How do you grip a protein surface where greasy side chains sit right beside charged ones? Our target, a tetratricopeptide repeat protein from Lysinibacillus, offers a site of helices and a connecting loop, with leucines and isoleucines among glutamates and lysines. Our binder, a nanobody, has to deal with both kinds of chemistry.

The target sequence: MKNKAIDTMISGLKEPLTDLEKSSAFIYIGQLYVDLKEYNKASEYFHKGLKIVEHQEFYFSPNFSKIIKIFIKNEELEKATYWLENFKRRIPFDKKFSKTR

The starting nanobody: QVQLQESGGGLVQAGGSLRLSCAASGRTSSIALVGWFRQAPGKEREFVATILLSLGLTYYTDSVKGRFTISRDNAKNTVYLQMNSLKPDDTAVYYCAATERVRDRFSRPEYYDYWGQGTQVTVSS

The two are predicted to dock like this:
Amino acid sequence: MKNKAIDTMISGLKEPLTDLEKSSAFIYIGQLYVDLKEYNKASEYFHKGLKIVEHQEFYFSPNFSKIIKIFIKNEELEKATYWLENFKRRIPFDKKFSKTR
Amino acid sequence: QVQLQESGGGLVQAGGSLRLSCAASGRTSSIALVGWFRQAPGKEREFVATILLSLGLTYYTDSVKGRFTISRDNAKNTVYLQMNSLKPDDTAVYYCAATERVRDRFSRPEYYDYWGQGTQVTVSS
């Protein structure tokens, strides 16, 4: 069932999407891979999704701390550091980013 | 140019607690990552926990999750390992290690530049 949801999401990426919509889709696929315990694939999709919008404004999500934990679980300390610093720079826009761990 | 000194080891009964300290001296401002490793007799040195000093990110090996907590006191240049619910399998020499680099694969001892002399932790049943 989660593999079918992944296939459906990947199929939907063929549609014309905004960068924010595409990023959200990649992050959702990453979460499905976390549920499957495929942590390398999850990390890949999280990083790709965040890269799409890294210079745009977006609101905090509780999922961002989960993403950092996946990078750490994979011993990808450089990615974890890069994205946590990116999130902390967004605190003036959305103070909830101070909660990212 | 960084020196690390562990303290707080000792003998404790199973179920007990100990708090290890790792005091850093020398050029401590260059330290990025501090880890705890342990080595039981006849075994290889194994990763226990690490903390990234700049951001407070922590990671633990599975066998200690929920029982051990790594923390820091930057004013004292000291990192702590609080060890609760100790088991005989936790018996080992515990080493503090540090590196000046933010490094992937931080569970590998060869990526740490500085090492303490070790402190013995013995957990009796």

Every structure and outcome here is a computed view of the interface, and none is a laboratory result. Numbering runs sequentially along each chain, with no antibody scheme.

At the start, the binder's L33 in CDR1, L52 in CDR2, and V102 and F106 in CDR3 gather around target L77. Binder L55 and L57 lie against the helix carrying target L84, while binder Y59 meets target I72 and K73. Binder residues 104 to 107 hydrogen-bond along the target's E75 to E78 stretch. Each step makes replacements in the running best and is judged against it.

## Step 1: Three neighbours in CDR3

Our model estimates that R105Y+F106T+S107N greatly diminishes binding. All three original residues hydrogen-bond to target E75 through their backbones, and the phenylalanine also covers target L77. The variant cannot be placed reliably, so we can only infer that rewriting this stretch disturbs its fit. We keep the starting design.

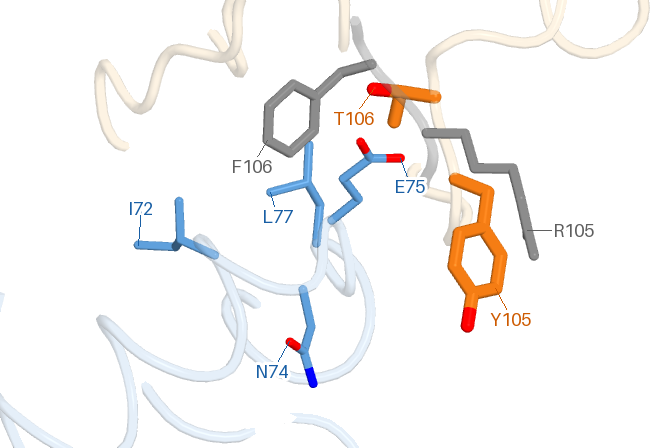
F106T and R105Y near target E75 and L77, with old side chains in gray, new ones in orange and target residues in blue. Only one of the repeated predictions is pictured each time, with dashes for its possible hydrogen bonds; only those that persist from model to model count as bonds in the text.

## Step 2: The CDR2 leucines

Next to the running best, the L55H+L57K+R105N variant is predicted to bind far worse. Binder L55 normally rests on target T81, L84, E85 and K88, and binder L57 also touches that leucine. No dependable arrangement emerges afterwards. Polar replacements plausibly spoil this hydrophobic packing, though the change beside target E75 may contribute.

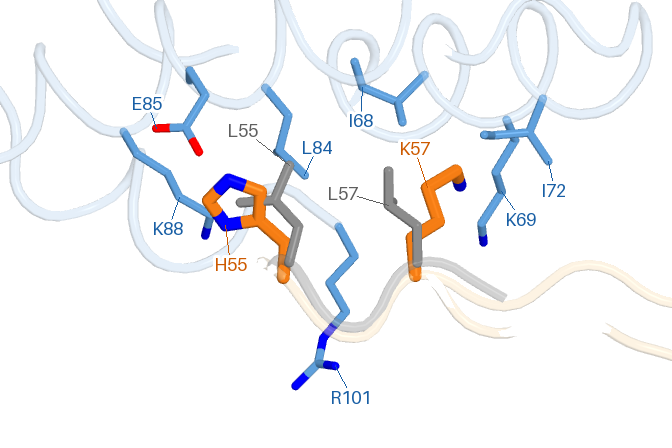
L55H and L57K, laid onto the earlier pose, near target I72, L84, E85 and K88.

## Step 3: Exchanging polar and nonpolar

Bearing V102Q+D104I+R105Y, the binder is expected to bind much less strongly. Binder V102 lies against target L77, and binder D104 hydrogen-bonds to the backbone of target L77 and E78. An isoleucine side chain cannot make such bonds. That is a possible cause, but the new complex is too uncertain to confirm it.

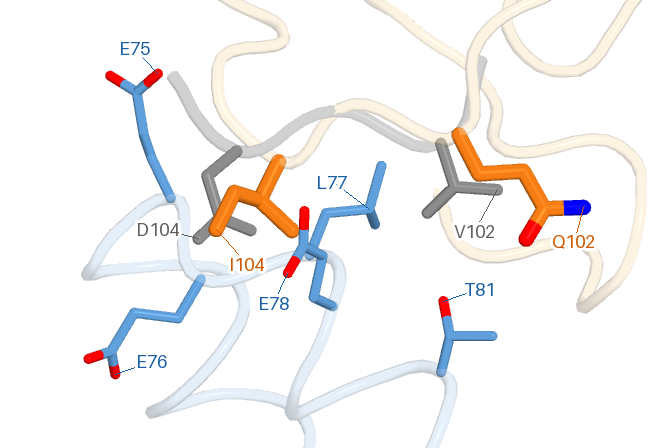
D104I and V102Q, superimposed on the earlier pose, beside target E76, L77 and E78.

## Step 4: Moving negative charge

Now L55D+D104N+S107D. Predicted outcome: a large loss of affinity. One acid disappears from beside target E78, but another replaces the leucine facing target L84 and E85, and a third replaces the serine bonded to target E75. Repulsion is a reasonable suspicion, although we have no trustworthy geometry and cannot separate the replacements.

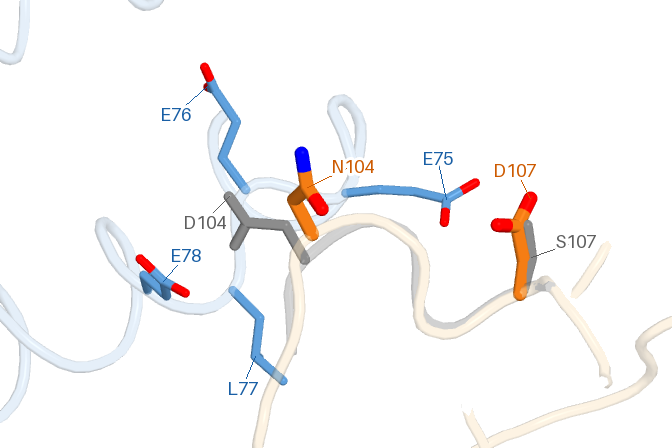
D104N and S107D, laid onto the earlier pose, along target E75 to E78.

## Step 5: Trimming side chains

Our model estimates that L55V+S107A sharply weakens binding. Valine has less reach than the leucine spanning target T81 to K88, and alanine lacks the hydroxyl that serine offers target E75. Either small subtraction could matter, and the prediction settles on no clear binding mode.

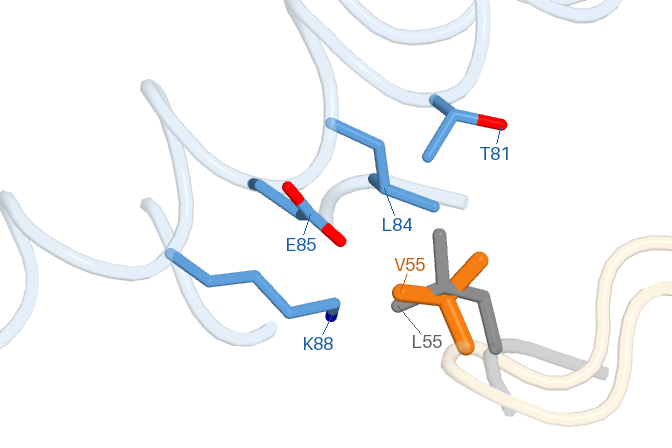
L55V beside target T81, L84, E85 and K88.

## Step 6: Threonine, lysine and asparagine

Next to the running best, L52T+R105K+S107N is predicted to bind about equally well. Binder T52 only grazes target L77, where leucine sat snugly. Binder K105 and N107 lose the hydrogen bonds to target E75, as does binder F106, and binder L33 leaves target L77.

Meanwhile, binder Y59 gains packing and a hydrogen bond with target E75, and binder L57 reaches target A80. These gains may offset the losses. The starting design stays.

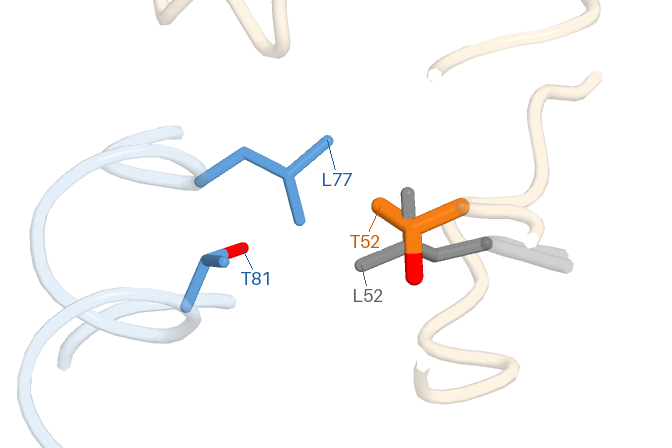
L52T beside target L77 and T81.

## Step 7: Bulk and charge in CDR3

Bearing V102W+D104K+F106M, the binder is modelled as binding far more weakly. Lysine might seem a natural partner for target E76 and E78, but its side chain cannot accept backbone hydrogen bonds as aspartate can. Tryptophan and methionine also reshape the cover over target L77. Without a credible complex, both explanations remain guesses.

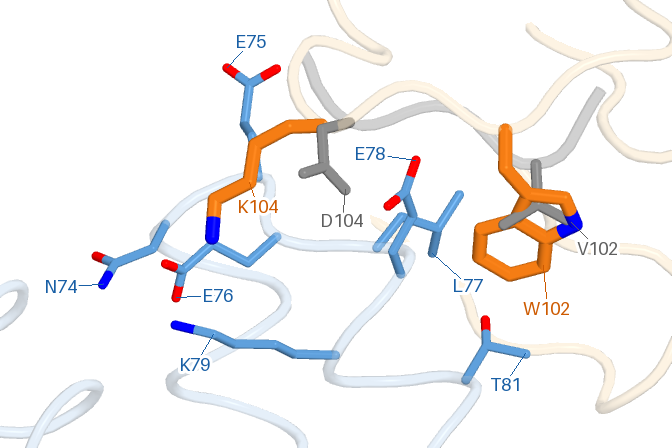
V102W and D104K, overlaid on the earlier pose, near target E76, L77 and E78.

## Step 8: Aromatic rings

Take L52F+F106Y. Predicted outcome: a steep fall in affinity. Both original residues touch target L77, and both grow, one gaining a ring and the other a hydroxyl. Perhaps these particular shapes fit poorly, but the variant's placement is too doubtful to tell.

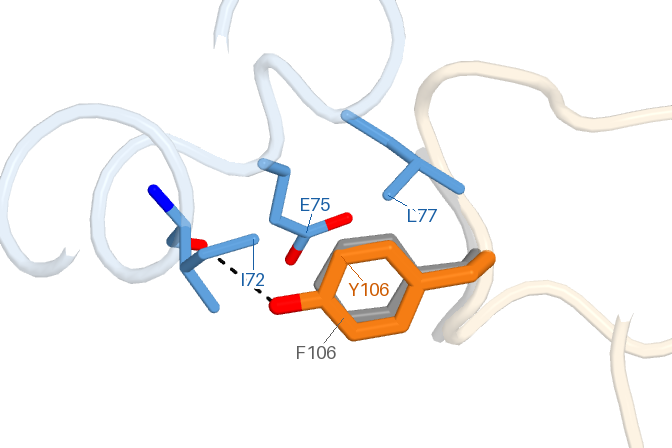
F106Y near target I72, E75 and L77.

## Step 9: A pair of lysines

Our model estimates that R105K+F106K greatly reduces binding. It offers no reliable new contacts. R105K was tolerated in step 6, so suspicion falls on F106K, which puts a flexible, charged chain where a nonpolar ring covered target E75 and L77.

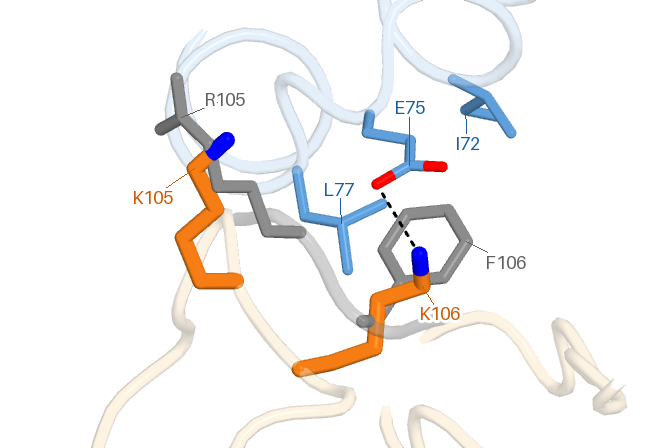
F106K and R105K beside target I72, E75 and L77.

## Step 10: Reaching into CDR1

Compared with the running best, L33F+R105T is predicted to bind much worse. Binder L33 touches target L77, and a ring may crowd that spot. Branched threonine could also bend the backbone that bonds to target E75. The modelled complex is too unsettled to decide.

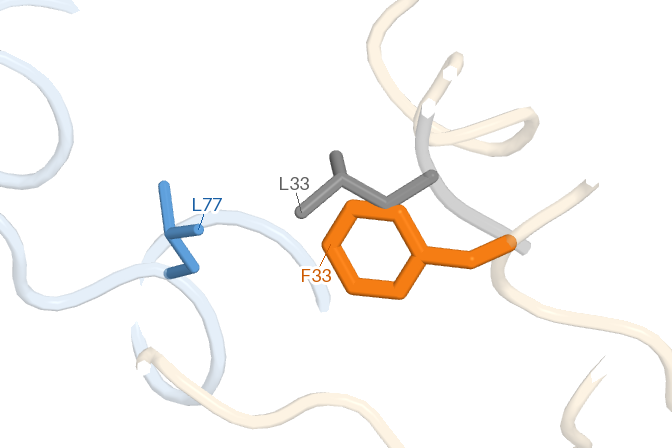
L33F next to target L77.

## Step 11: An alanine and an amide

Bearing T28A+D104N, the binder is predicted to bind more strongly. Binder N104 keeps aspartate's packing against target E76 and E78, along with its hydrogen bonds to the backbone of target L77 and E78. What disappears is the negative charge close to target E78.

Binder position 28 makes no lasting contact before or after, so relief of repulsion is the likelier explanation, though neither replacement is tested alone. This becomes the running best.

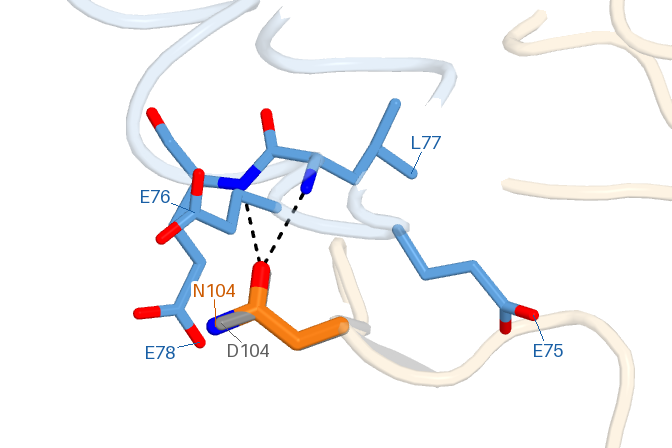
D104N among target E75, E76, L77 and E78.

## Step 12: Valine and aspartate in CDR2

Next, L52V+L55D. Predicted outcome: a large drop in affinity. In the new running best, binder L52 touches target L77 and T81, and valine shortens that reach. Aspartate again puts an acid at the position facing target L84 and E85. Lost packing seems plausible, though no convincing complex forms.

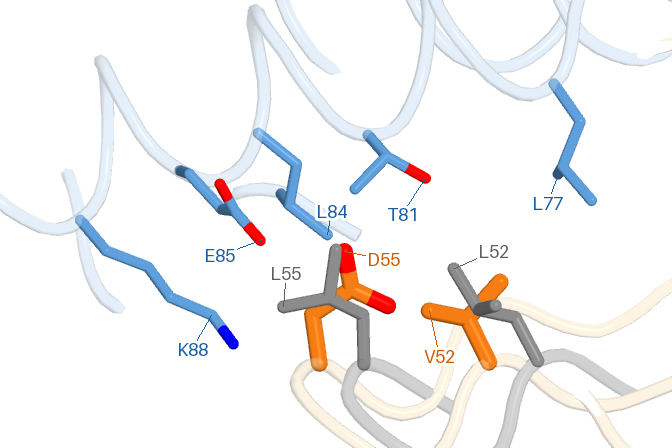
L55D and L52V near target L77, T81, L84, E85 and K88.

## Step 13: A proline in CDR3

Our model estimates that R105K+F106P+Y111R boosts binding. Binder K105 keeps the backbone hydrogen bond to target E75 and now also leans against it. Binder P106 still covers target E75 and L77, though it gives up phenylalanine's backbone hydrogen bond and its contact with target I72. Binder position 111 has no steady contact either way.

Elsewhere, binder N104 adds a backbone hydrogen bond to target E78, binder Y59 trades target K73 for E75, and binder L52 releases target L77. Proline may hold the loop in a suitable shape, but that is an inference. We carry all three replacements forward.

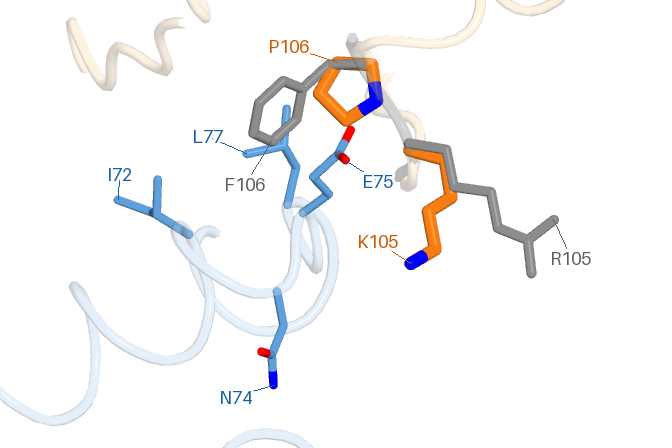
F106P and R105K beside target I72, N74, E75 and L77.

## Step 14: Tyrosine and asparagine

Next to the running best, L33Y+L55N is expected to bind far worse. Binder Y33 still rests on target L77, but binder N55 merely brushes target T81 and L84 and loses K88, and the nanobody shifts position. Weaker packing on the helix is a likely contributor, and the bulkier tyrosine may be another.

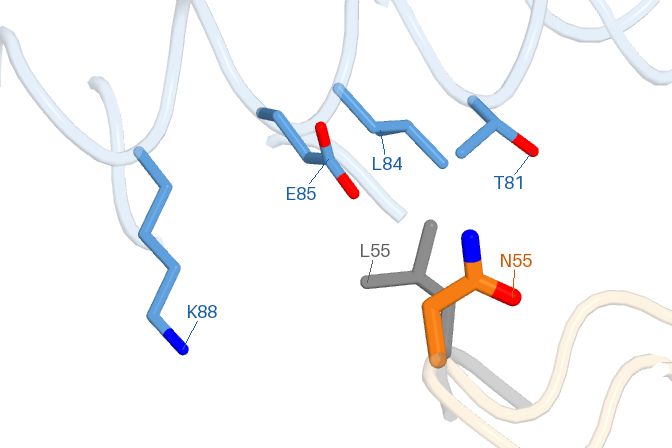
L55N facing target T81, L84, E85 and K88.

## Step 15: Aspartate, glycine and phenylalanine

Bearing L55D+K105G+P106F, the binder is computed to bind much less strongly. Binder D55 forms a salt bridge with target K88, but the leucine's packing is gone. Binder G105 keeps only its backbone bond to target E75. The restored phenylalanine regains target I72 and its hydrogen bond, yet misses target L77.

Binder Y59 and V102 also lose contact with target E75 and E78, respectively. The salt bridge apparently cannot repay the lost packing and a possibly looser loop.

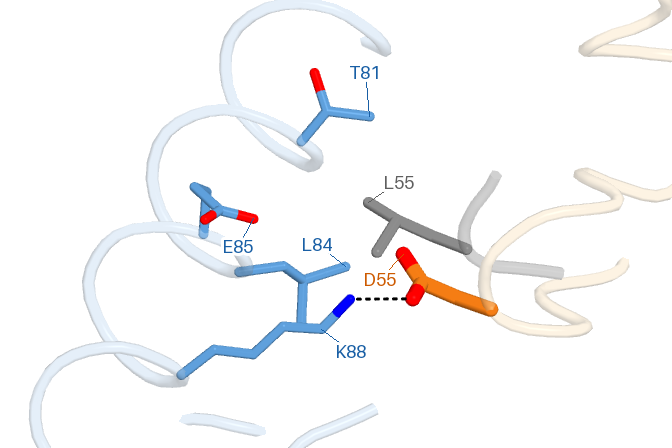
L55D alongside target T81, L84, E85 and K88.

## Step 16: Valine and histidine

Consider L33V+L52H. Predicted outcome: a gain of affinity. By now binder L52 rests only on target T81, and histidine keeps that contact while adding a hydrogen bond, a sensible match for threonine's partly polar side chain.

The smaller binder V33 hardly reaches target L77. Binder L55 picks up target E85, while binder V102 loses target E78. The new hydrogen bond may explain the gain, although the replacements are not separated. Both enter the running best.

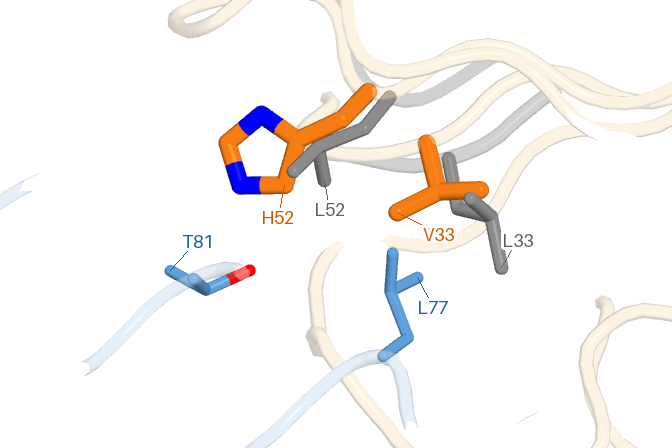
L52H and L33V beside target L77 and T81.

## Step 17: Rearranging positive charge

Our model estimates that R103Y+K105H+S107K severely diminishes binding. Binder R103 only skims target L77 and E78, whereas binder K105 and S107 both hydrogen-bond to target E75. Despite its complementary charge, lysine may be too long to stand in for serine. There is no reliable structure to check this against.

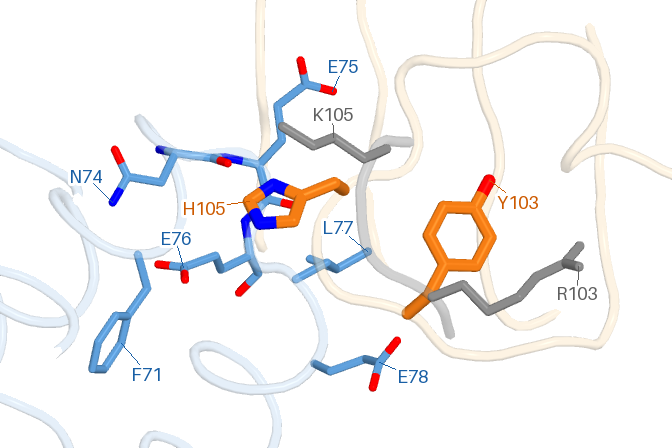
R103Y and K105H, laid onto the earlier pose, near target E75, E76, L77 and E78.

## Step 18: Hydroxyls and rings

Against the running best, Y59F+S107Y is predicted to bind far worse. Binder Y59, lying on target I72 and E75, loses its hydroxyl, while the hydroxyl at binder position 107 moves to the end of a large ring. That could break its bond to target E75, though the variant's placement is uncertain. Neither replacement is kept.

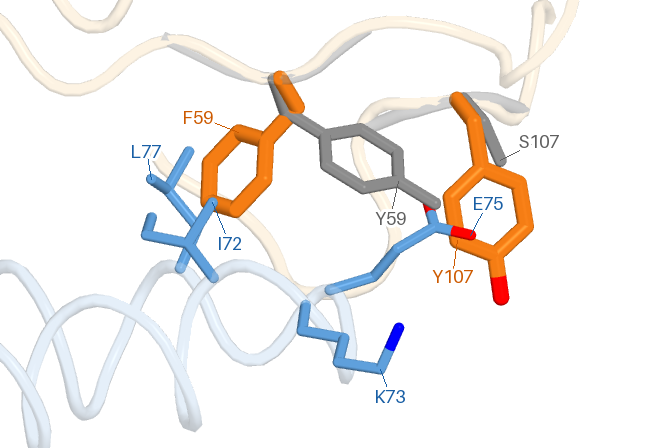
Y59F and S107Y, superimposed on the earlier pose, near target I72, K73, E75 and L77.

## What this target wants

The overall best is the design from step 16, carrying T28A+L33V+L52H+D104N+R105K+F106P+Y111R. It is predicted to bind far better than the start, with a confidently modelled interface.

Its sequence: QVQLQESGGGLVQAGGSLRLSCAASGRASSIAVVGWFRQAPGKEREFVATIHLSLGLTYYTDSVKGRFTISRDNAKNTVYLQMNSLKPDDTAVYYCAATERVRNKPSRPERYDYWGQGTQVTVSS

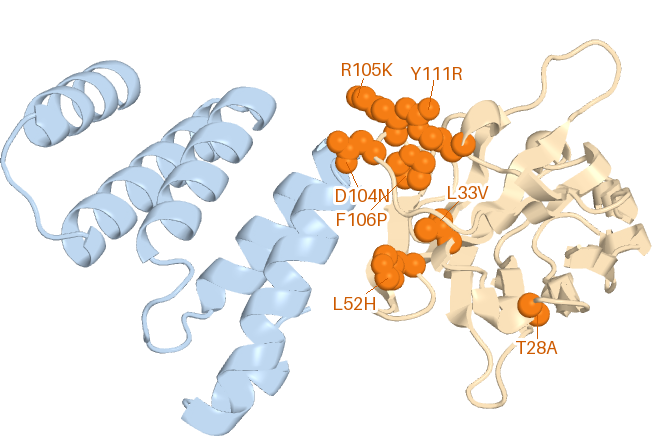
The whole final complex, with the target in pale blue, the binder in pale orange and side chains that differ from the start as orange spheres.

On the helices, the predictions favor hydrophobic packing: binder L55 across target T81, L84, E85 and K88, binder L57 on target I72, A80 and L84, and the ring of binder Y59 by target I72 and E75. Every variant replacing binder L55 fares far worse, though always alongside other changes. At binder position 52, they favor a histidine that both touches and hydrogen-bonds to target T81.

Along the acidic loop, they favor well-placed hydrogen bonds. Neutral binder N104 engages the backbone of target L77 and E78, while the backbone of binder K105 and the small binder S107 hold target E75. Compact, nonpolar binder V102 and P106 cover target L77.

Because replacements always come in groups, the warnings are tentative. The predictions argue against shorter or polar residues at binder position 55, aromatic rings at 33, bulky or charged residues at 107, and a charged or purely hydrophobic side chain at 104. They favor preserving the packing and backbone hydrogen bonds over trading either for an opposite charge.